# Reading a nanobody interface on Gp62

The starting design was a 124-residue nanobody (VHH) that sat with all three CDR loops against a helix of its target, Gp62, and the residues flanking it.

Target sequence: MVYRSRMNTPSQLSPFETLCLAVSLCDSQADFARRVGVSPQAASNWIKRDRRAPIEACPFVERAVDDPRVVCETLRPDYQGWVVLRQLMLRGDESLREQKELAG

Starting nanobody: QVQLQESGGGLVQPGGSLRLSCAASGFDVDFHAMSWVRQAPEKGLEWVSTIILMLDKIYYKDSVKGRFTVSRDNAKNTLYLQMNSLKPEDAAQYYCARTRNFDNPMTVDGIELRGQGTQVTVSS

Predicted starting complex, target first:
Amino acid sequence: MVYRSRMNTPSQLSPFETLCLAVSLCDSQADFARRVGVSPQAASNWIKRDRRAPIEACPFVERAVDDPRVVCETLRPDYQGWVVLRQLMLRGDESLREQKELAG
Amino acid sequence: QVQLQESGGGLVQPGGSLRLSCAASGFDVDFHAMSWVRQAPEKGLEWVSTIILMLDKIYYKDSVKGRFTVSRDNAKNTLYLQMNSLKPEDAAQYYCARTRNFDNPMTVDGIELRGQGTQVTVSS
């Protein structure tokens, strides 16, 4: 282990910090809500009340901000289904590549 | 239009004080990591301070702790840097910046927006 007196854990954000980071990557809370496809009130509730994104919104947040620190697994590390979802996403990408090759 | 505008720089004697302002338009400073950075002639950009209001966190470079204070005015979408006990080594062009470095806030890396800067000169 390399000793570091400050920030002993590498850039590991809590679910709340990850959500706040996602908002900060947008121009406003309203812009964040628009990109994710939710009302400004819903986005406000996530930040002020829930202190986390709902599980069903995490893929949309991840896509909306496109930052490696903001992914489903960091937004909701308590949900066990991301492994399955990730495999479905990989199969979708393979189908797109196969369609491109056949078009040639 | 998204922009930052710094003001409040000037000439002071060693030990003097200045208050810099950073007016933001087109976005809300409360939802971003905001930094003060500075550049002396023929030197690289140097990190000074970062505020992340959503996390209730403010960070300072060690050499300015106790002398510099970041604050904001909610109604004006404006950040301030109060600089006290100024030293010759504080002389620089000061920039307010919006940064992507939420998880590593004590750096000049990740600046996505900054203003034109305001000059601080410290001389006897």

Residues are numbered sequentially along each chain, not by an antibody scheme. All structures and binding outcomes here were computational predictions, and none was measured.

In the binder's CDR1, F31 lay against target V23 and Q29, while H32 touched target S24 and hydrogen-bonded to its backbone. In CDR2, M54 met target C20, L55 covered target F16, E17 and C20, and K57 formed a salt bridge with target E17. In CDR3, R100 rested on target L25 and made a backbone hydrogen bond to target R69, and F102 lay across target C20, L21 and S24. Its neighbor D103 touched target S11 and L13 and formed a salt bridge with R69. This design served as the current lead until a variant outranked it.

## Position 103 and the surrounding binder loops

Trial 1 made the CDR3 substitution D103T, which was computed to be unfavorable. Aspartate had paired with target R69, whereas the threonine variant could not be placed reliably. Threonine is similar in size but neutral, so the missing charge was a plausible cause.

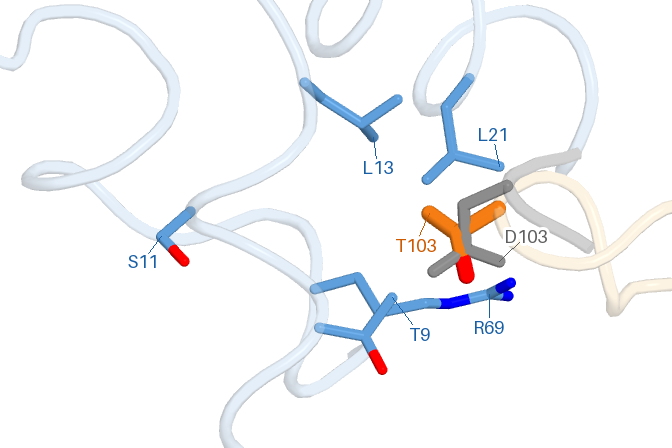
D103T near target S11, L13 and R69, with the old side chain in gray, the new one in orange and target residues in blue. These views use one predicted model apiece and draw its polar contacts as dashes; the text counts only contacts that most of the models share.

Trial 2 combined D103Y with M106W and was far less likely to bind, by the model. Tyrosine removed the acid facing target R69, while M106, also in CDR3, had held no consistent contact. No dependable pose emerged, and the two effects could not be separated.

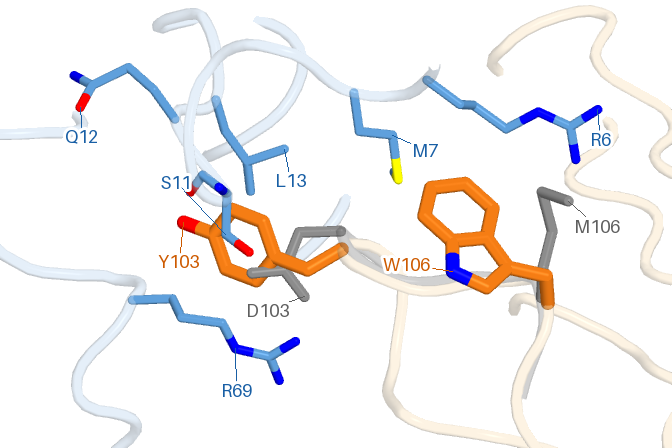
D103Y and M106W, overlaid on the earlier pose, with target R6, M7, S11, L13 and R69.

In trial 3, D103P alone was computed to be strongly unfavorable, and the binding geometry became uncertain. Proline cannot form the salt bridge to target R69, and its ring may also have distorted the CDR3 backbone.

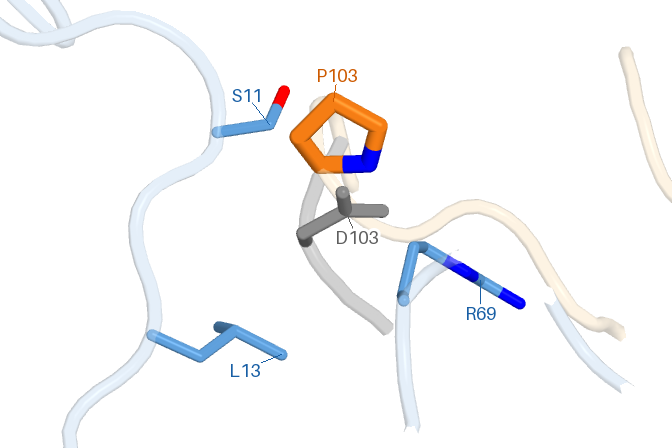
D103P, overlaid on the earlier pose, with target S11, L13 and R69.

Trial 4 paired L55K in CDR2 with N104I in CDR3, and the model judged binding far less likely. Leucine had covered target F16, E17 and C20, while N104 had no regular partner. The variant found no clear position. Lysine may have suited that partly nonpolar patch poorly despite the nearby E17, although neither substitution was tested alone.

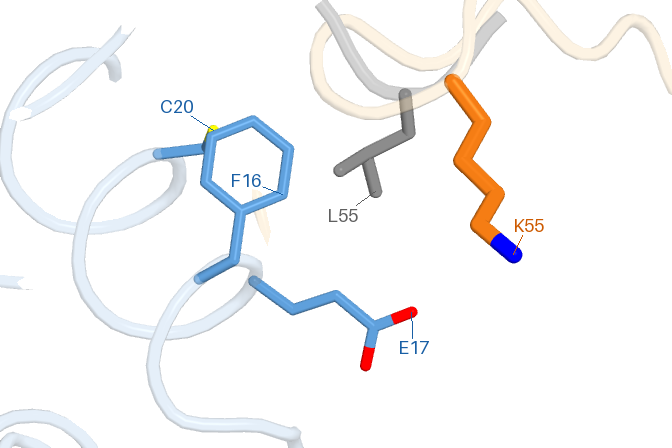
L55K, overlaid on the earlier pose, with target F16, E17 and C20.

F31L and D103Y, in trial 5, were together computed to be strongly unfavorable. They removed both the ring against target V23 and Q29 and the acid beside R69, leaving no trustworthy pose. The result said little about leucine itself.

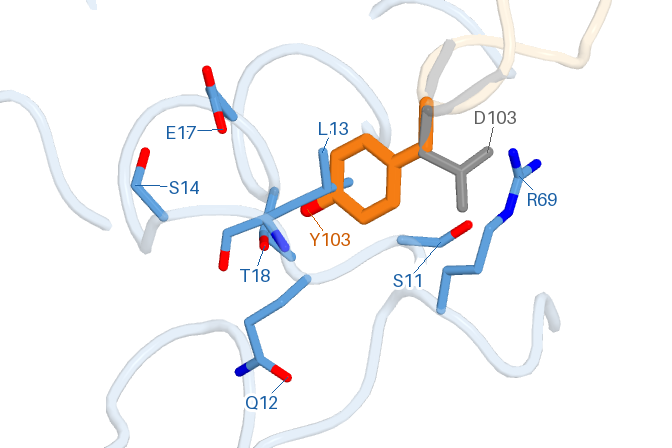
D103Y, overlaid on the earlier pose, with target S11, Q12, L13 and R69.

Trial 6 introduced N101R in CDR3, making binding far less likely, by the model. Asparagine had only grazed target R69. Arginine may have brought crowding and a repelling positive charge, though its placement was too uncertain to show this.

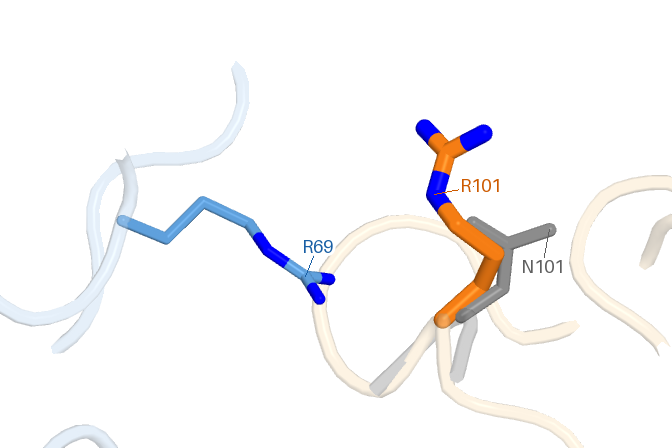
N101R, overlaid on the earlier pose, with target R69.

Trial 7 made the substitution D103E, which was computed to be favorable. Glutamate lay against target L13 and R69, without aspartate's S11 contact or, in this structure, its salt bridge. Binder M54 also gained a contact with target V23. Glutamate keeps the negative charge and adds a methylene, so its longer reach may have let the loops settle better. This variant became the current lead.

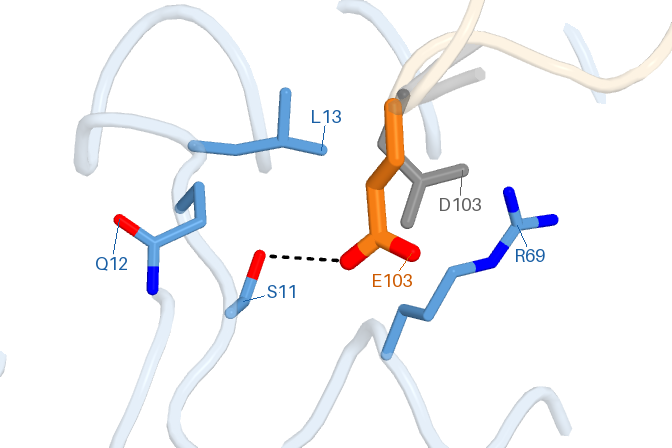
D103E with target S11, Q12, L13 and R69.

## The helix face around target C20 and V23

Trial 8 combined F31I with F102W and was far more likely to bind, by the model. I31 kept the contact with target V23 and exchanged Q29 for S24 and S28. W102 covered target L13, C20, L21 and S24, just as F102 had in the current lead, and binder M54 now reached target I47. A broader ring and a more compact CDR1 residue may together have fitted the helix more closely. Both substitutions were carried forward with E103.

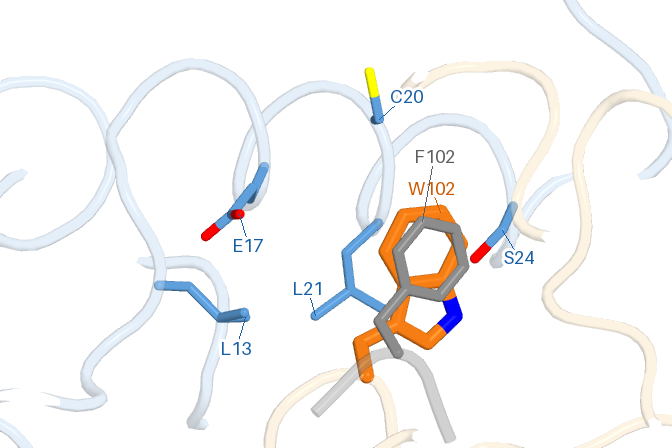
F102W with target L13, C20, L21 and S24.

In trial 9, M54W was computed to be strongly unfavorable. Flexible methionine had fitted against target C20, V23 and I47, whereas the tryptophan variant had no settled position. Its rigid rings were probably too bulky there.

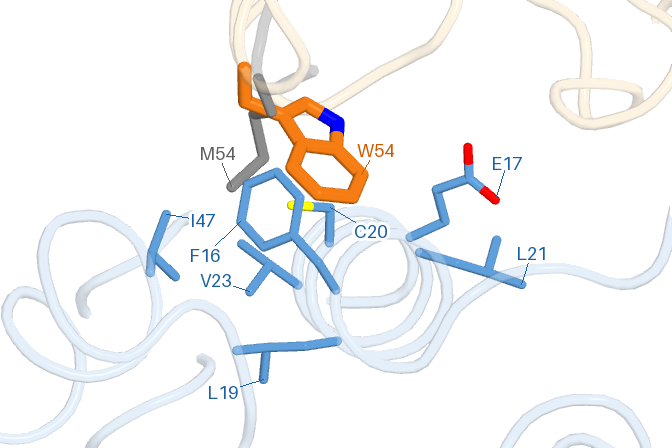
M54W, overlaid on the earlier pose, with target C20, V23 and I47.

Trial 10 made I31Y and R100H, and the model rated binding far less likely. Tyrosine may have crowded the surface at target V23, S24 and S28. R100 had made a backbone hydrogen bond to target R69 while sitting near its like charge, but any relief from removing that charge did not save the pair. The variant's own contacts could not be assigned reliably.

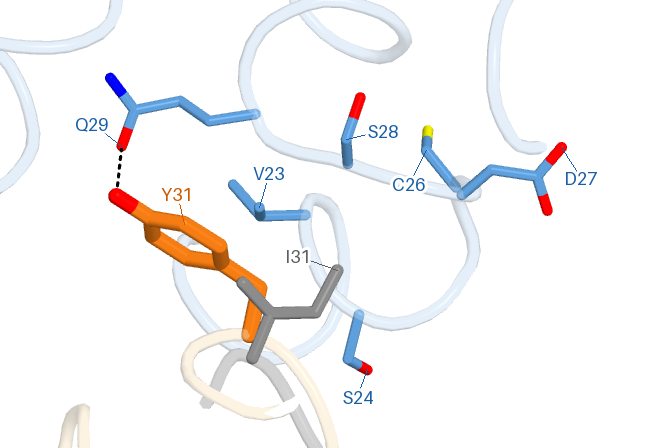
I31Y with target V23, S24, S28 and Q29.

L55F, alone in trial 11, was computed to be strongly unfavorable. Leucine's fit against target F16, E17 and C20 gave way to an uncertain pose. Since phenylalanine is also hydrophobic, size and shape seemed to matter here.

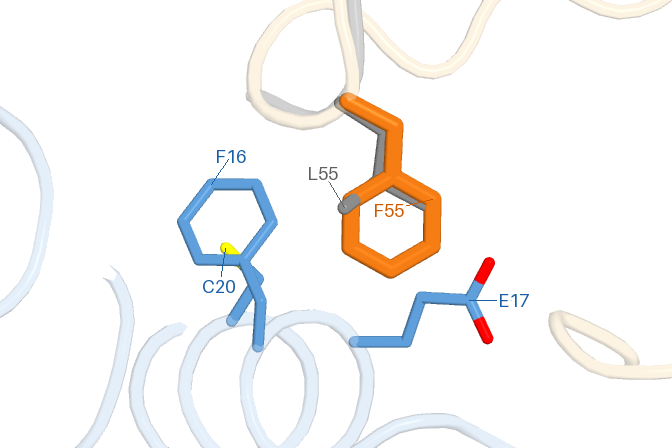
L55F, overlaid on the earlier pose, with target F16, E17 and C20.

Trial 12 paired M54I with E103Y and was far less likely to bind, by the model. In the current lead, E103 touched target L13 and did form a salt bridge with R69, which tyrosine cannot make. Branched isoleucine may also have lacked methionine's reach across target C20, V23 and I47. No reliable structure distinguished these explanations.

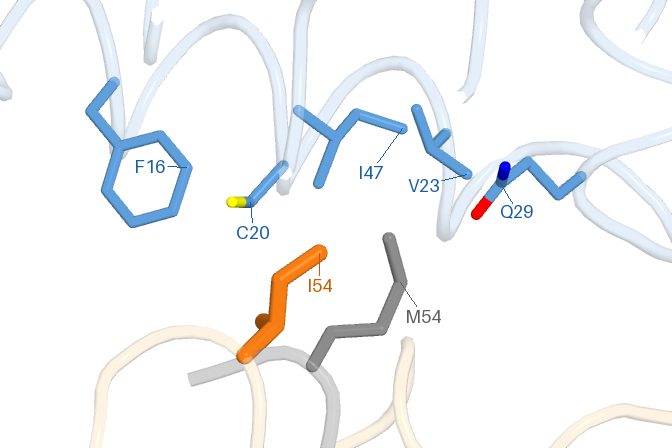
M54I with target C20, V23 and I47.

Trial 13 changed the same positions with M54V and E103Q, a combination computed to be strongly unfavorable. Valine shortened the side chain facing target I47, and glutamine kept glutamate's length without its charge for R69. Either could have contributed, and the model could not place the variant with confidence.

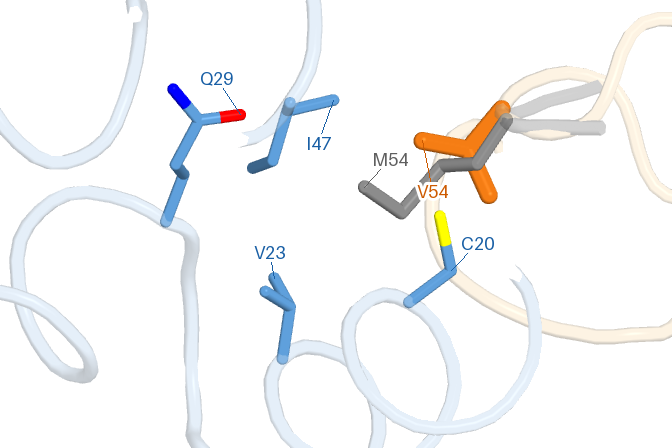
M54V, overlaid on the earlier pose, with target C20, V23 and I47.

## CDR1 and CDR3 around target S24 and R69

With I31N and W102F in trial 14, binding was far less likely, by the model. N31 lost target V23 and only brushed S24, D27, S28 and Q29, while F102 touched the same residues as tryptophan. Binder H32 also lost its packing against target S24, and binder M54 its contact with I47, suggesting a looser fit across the interface.

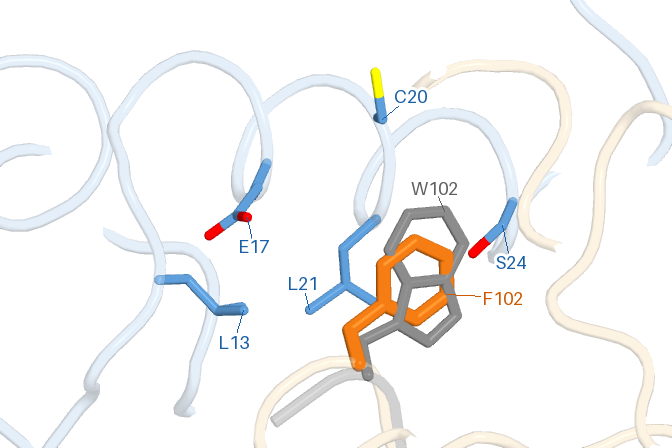
W102F with target L13, C20, L21 and S24.

Trial 15 combined H32N in CDR1 with L53V in CDR2 and was computed to be favorable. N32 only skimmed target S24, where histidine had rested, and position 53 had no lasting contact before or after. Binder R100, however, gained a hydrogen bond to the backbone of target S24 and a contact with L25. The benefit may therefore have been indirect, with smaller side chains making room for R100. Both substitutions joined the current lead.

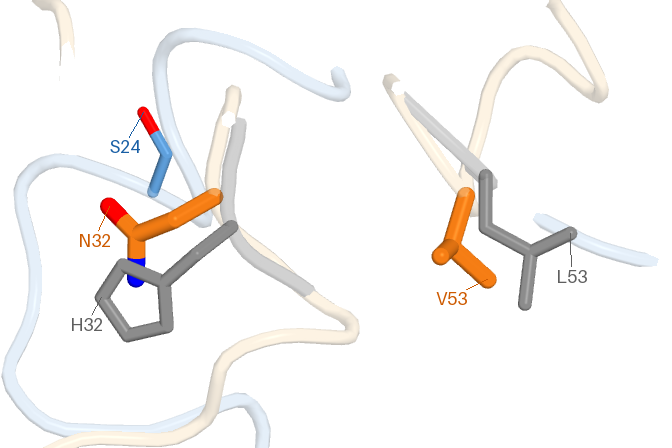
H32N and L53V with target S24.

In trial 16, R100H with W102F was computed to be unfavorable. Histidine kept arginine's contact with target Y3 and the backbone hydrogen bond to R69, but lost L25 and the bond to S24. Phenylalanine again kept tryptophan's partners. The lost contacts pointed toward position 100, although the smaller ring at 102 may have contributed.

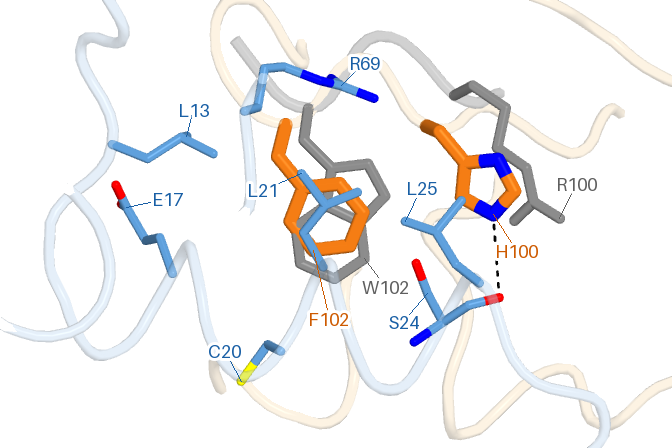
W102F and R100H with target L13, C20, L21, S24, L25 and R69.

Trial 17 made I31N and E103D, leaving the design less likely to bind, by the model. N31 touched target V23 and hydrogen-bonded to Q29 but gave up S24 and S28. D103 kept target L13 and lost R69. The new hydrogen bond apparently did not repay the lost packing.

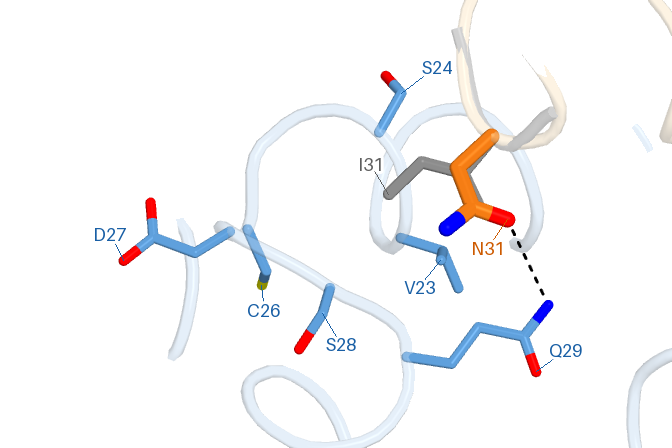
I31N with target V23, S24, S28 and Q29.

W102P, in trial 18, was computed to be strongly unfavorable. Proline retained target L13 and L21 but not C20 or S24. Binder I31 also lost target S24, and binder E103 lost R69. Removing the aromatic surface while constraining the backbone probably disturbed both loops' fit.

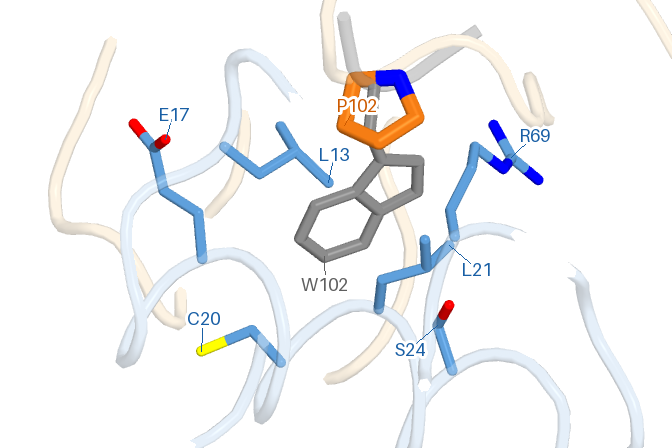
W102P with target L13, C20, L21, S24 and R69.

Trial 19 introduced E103S, and the model found binding less likely. Serine touched target S11 in place of L13 and R69, consistent with a preference for both length and negative charge at this position.

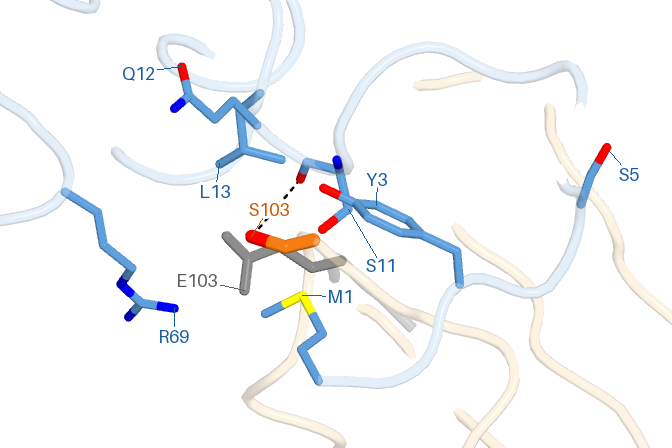
E103S with target S11, L13 and R69.

## The interface as a whole

The best design was that of trial 15, carrying F31I, H32N, L53V, F102W and D103E. By the model, it was far more likely to bind than the start, and its interface was predicted with confidence.

Final nanobody: QVQLQESGGGLVQPGGSLRLSCAASGFDVDINAMSWVRQAPEKGLEWVSTIIVMLDKIYYKDSVKGRFTVSRDNAKNTLYLQMNSLKPEDAAQYYCARTRNWENPMTVDGIELRGQGTQVTVSS

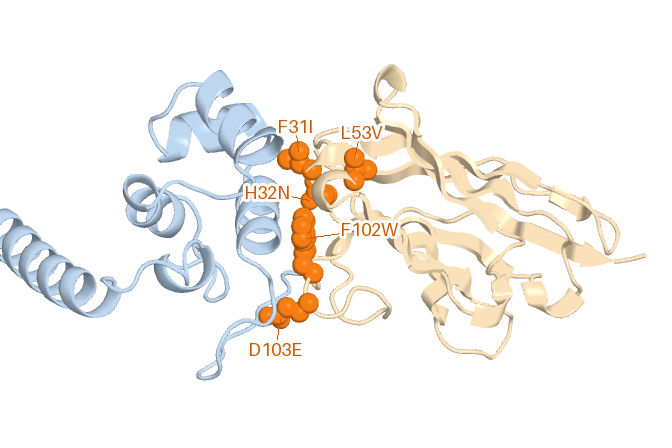
The final complex, with Gp62 in pale blue, the nanobody in pale orange and side chains that differ from the start as orange spheres.

The predictions favored closely fitted hydrophobic side chains along the target helix. These were a large aromatic at binder position 102 over target L13, C20, L21 and S24, and a compact aliphatic at 31 against V23, S24 and S28. Tryptophan and isoleucine did best there, though their gains were never separated. In CDR2, the predictions favored flexible methionine at 54, reaching target C20, V23 and I47, and leucine at 55 beside F16.

Around this core, they favored glutamate at binder position 103 next to target R69, and arginine at 100 reaching target Y3, L25 and the S24 backbone. Smaller residues at 32 and 53 were favored as a pair. Binder K57 kept its salt bridge with target E17 but was never varied.

On the binder, the predictions argued most clearly against tryptophan at 54, phenylalanine at 55, arginine at 101, proline at 102 or 103, and neutral replacements for the acid at 103. Asparagine or tyrosine at 31, branched residues at 54, lysine at 55 and histidine at 100 also fared poorly, but were tested only alongside other substitutions.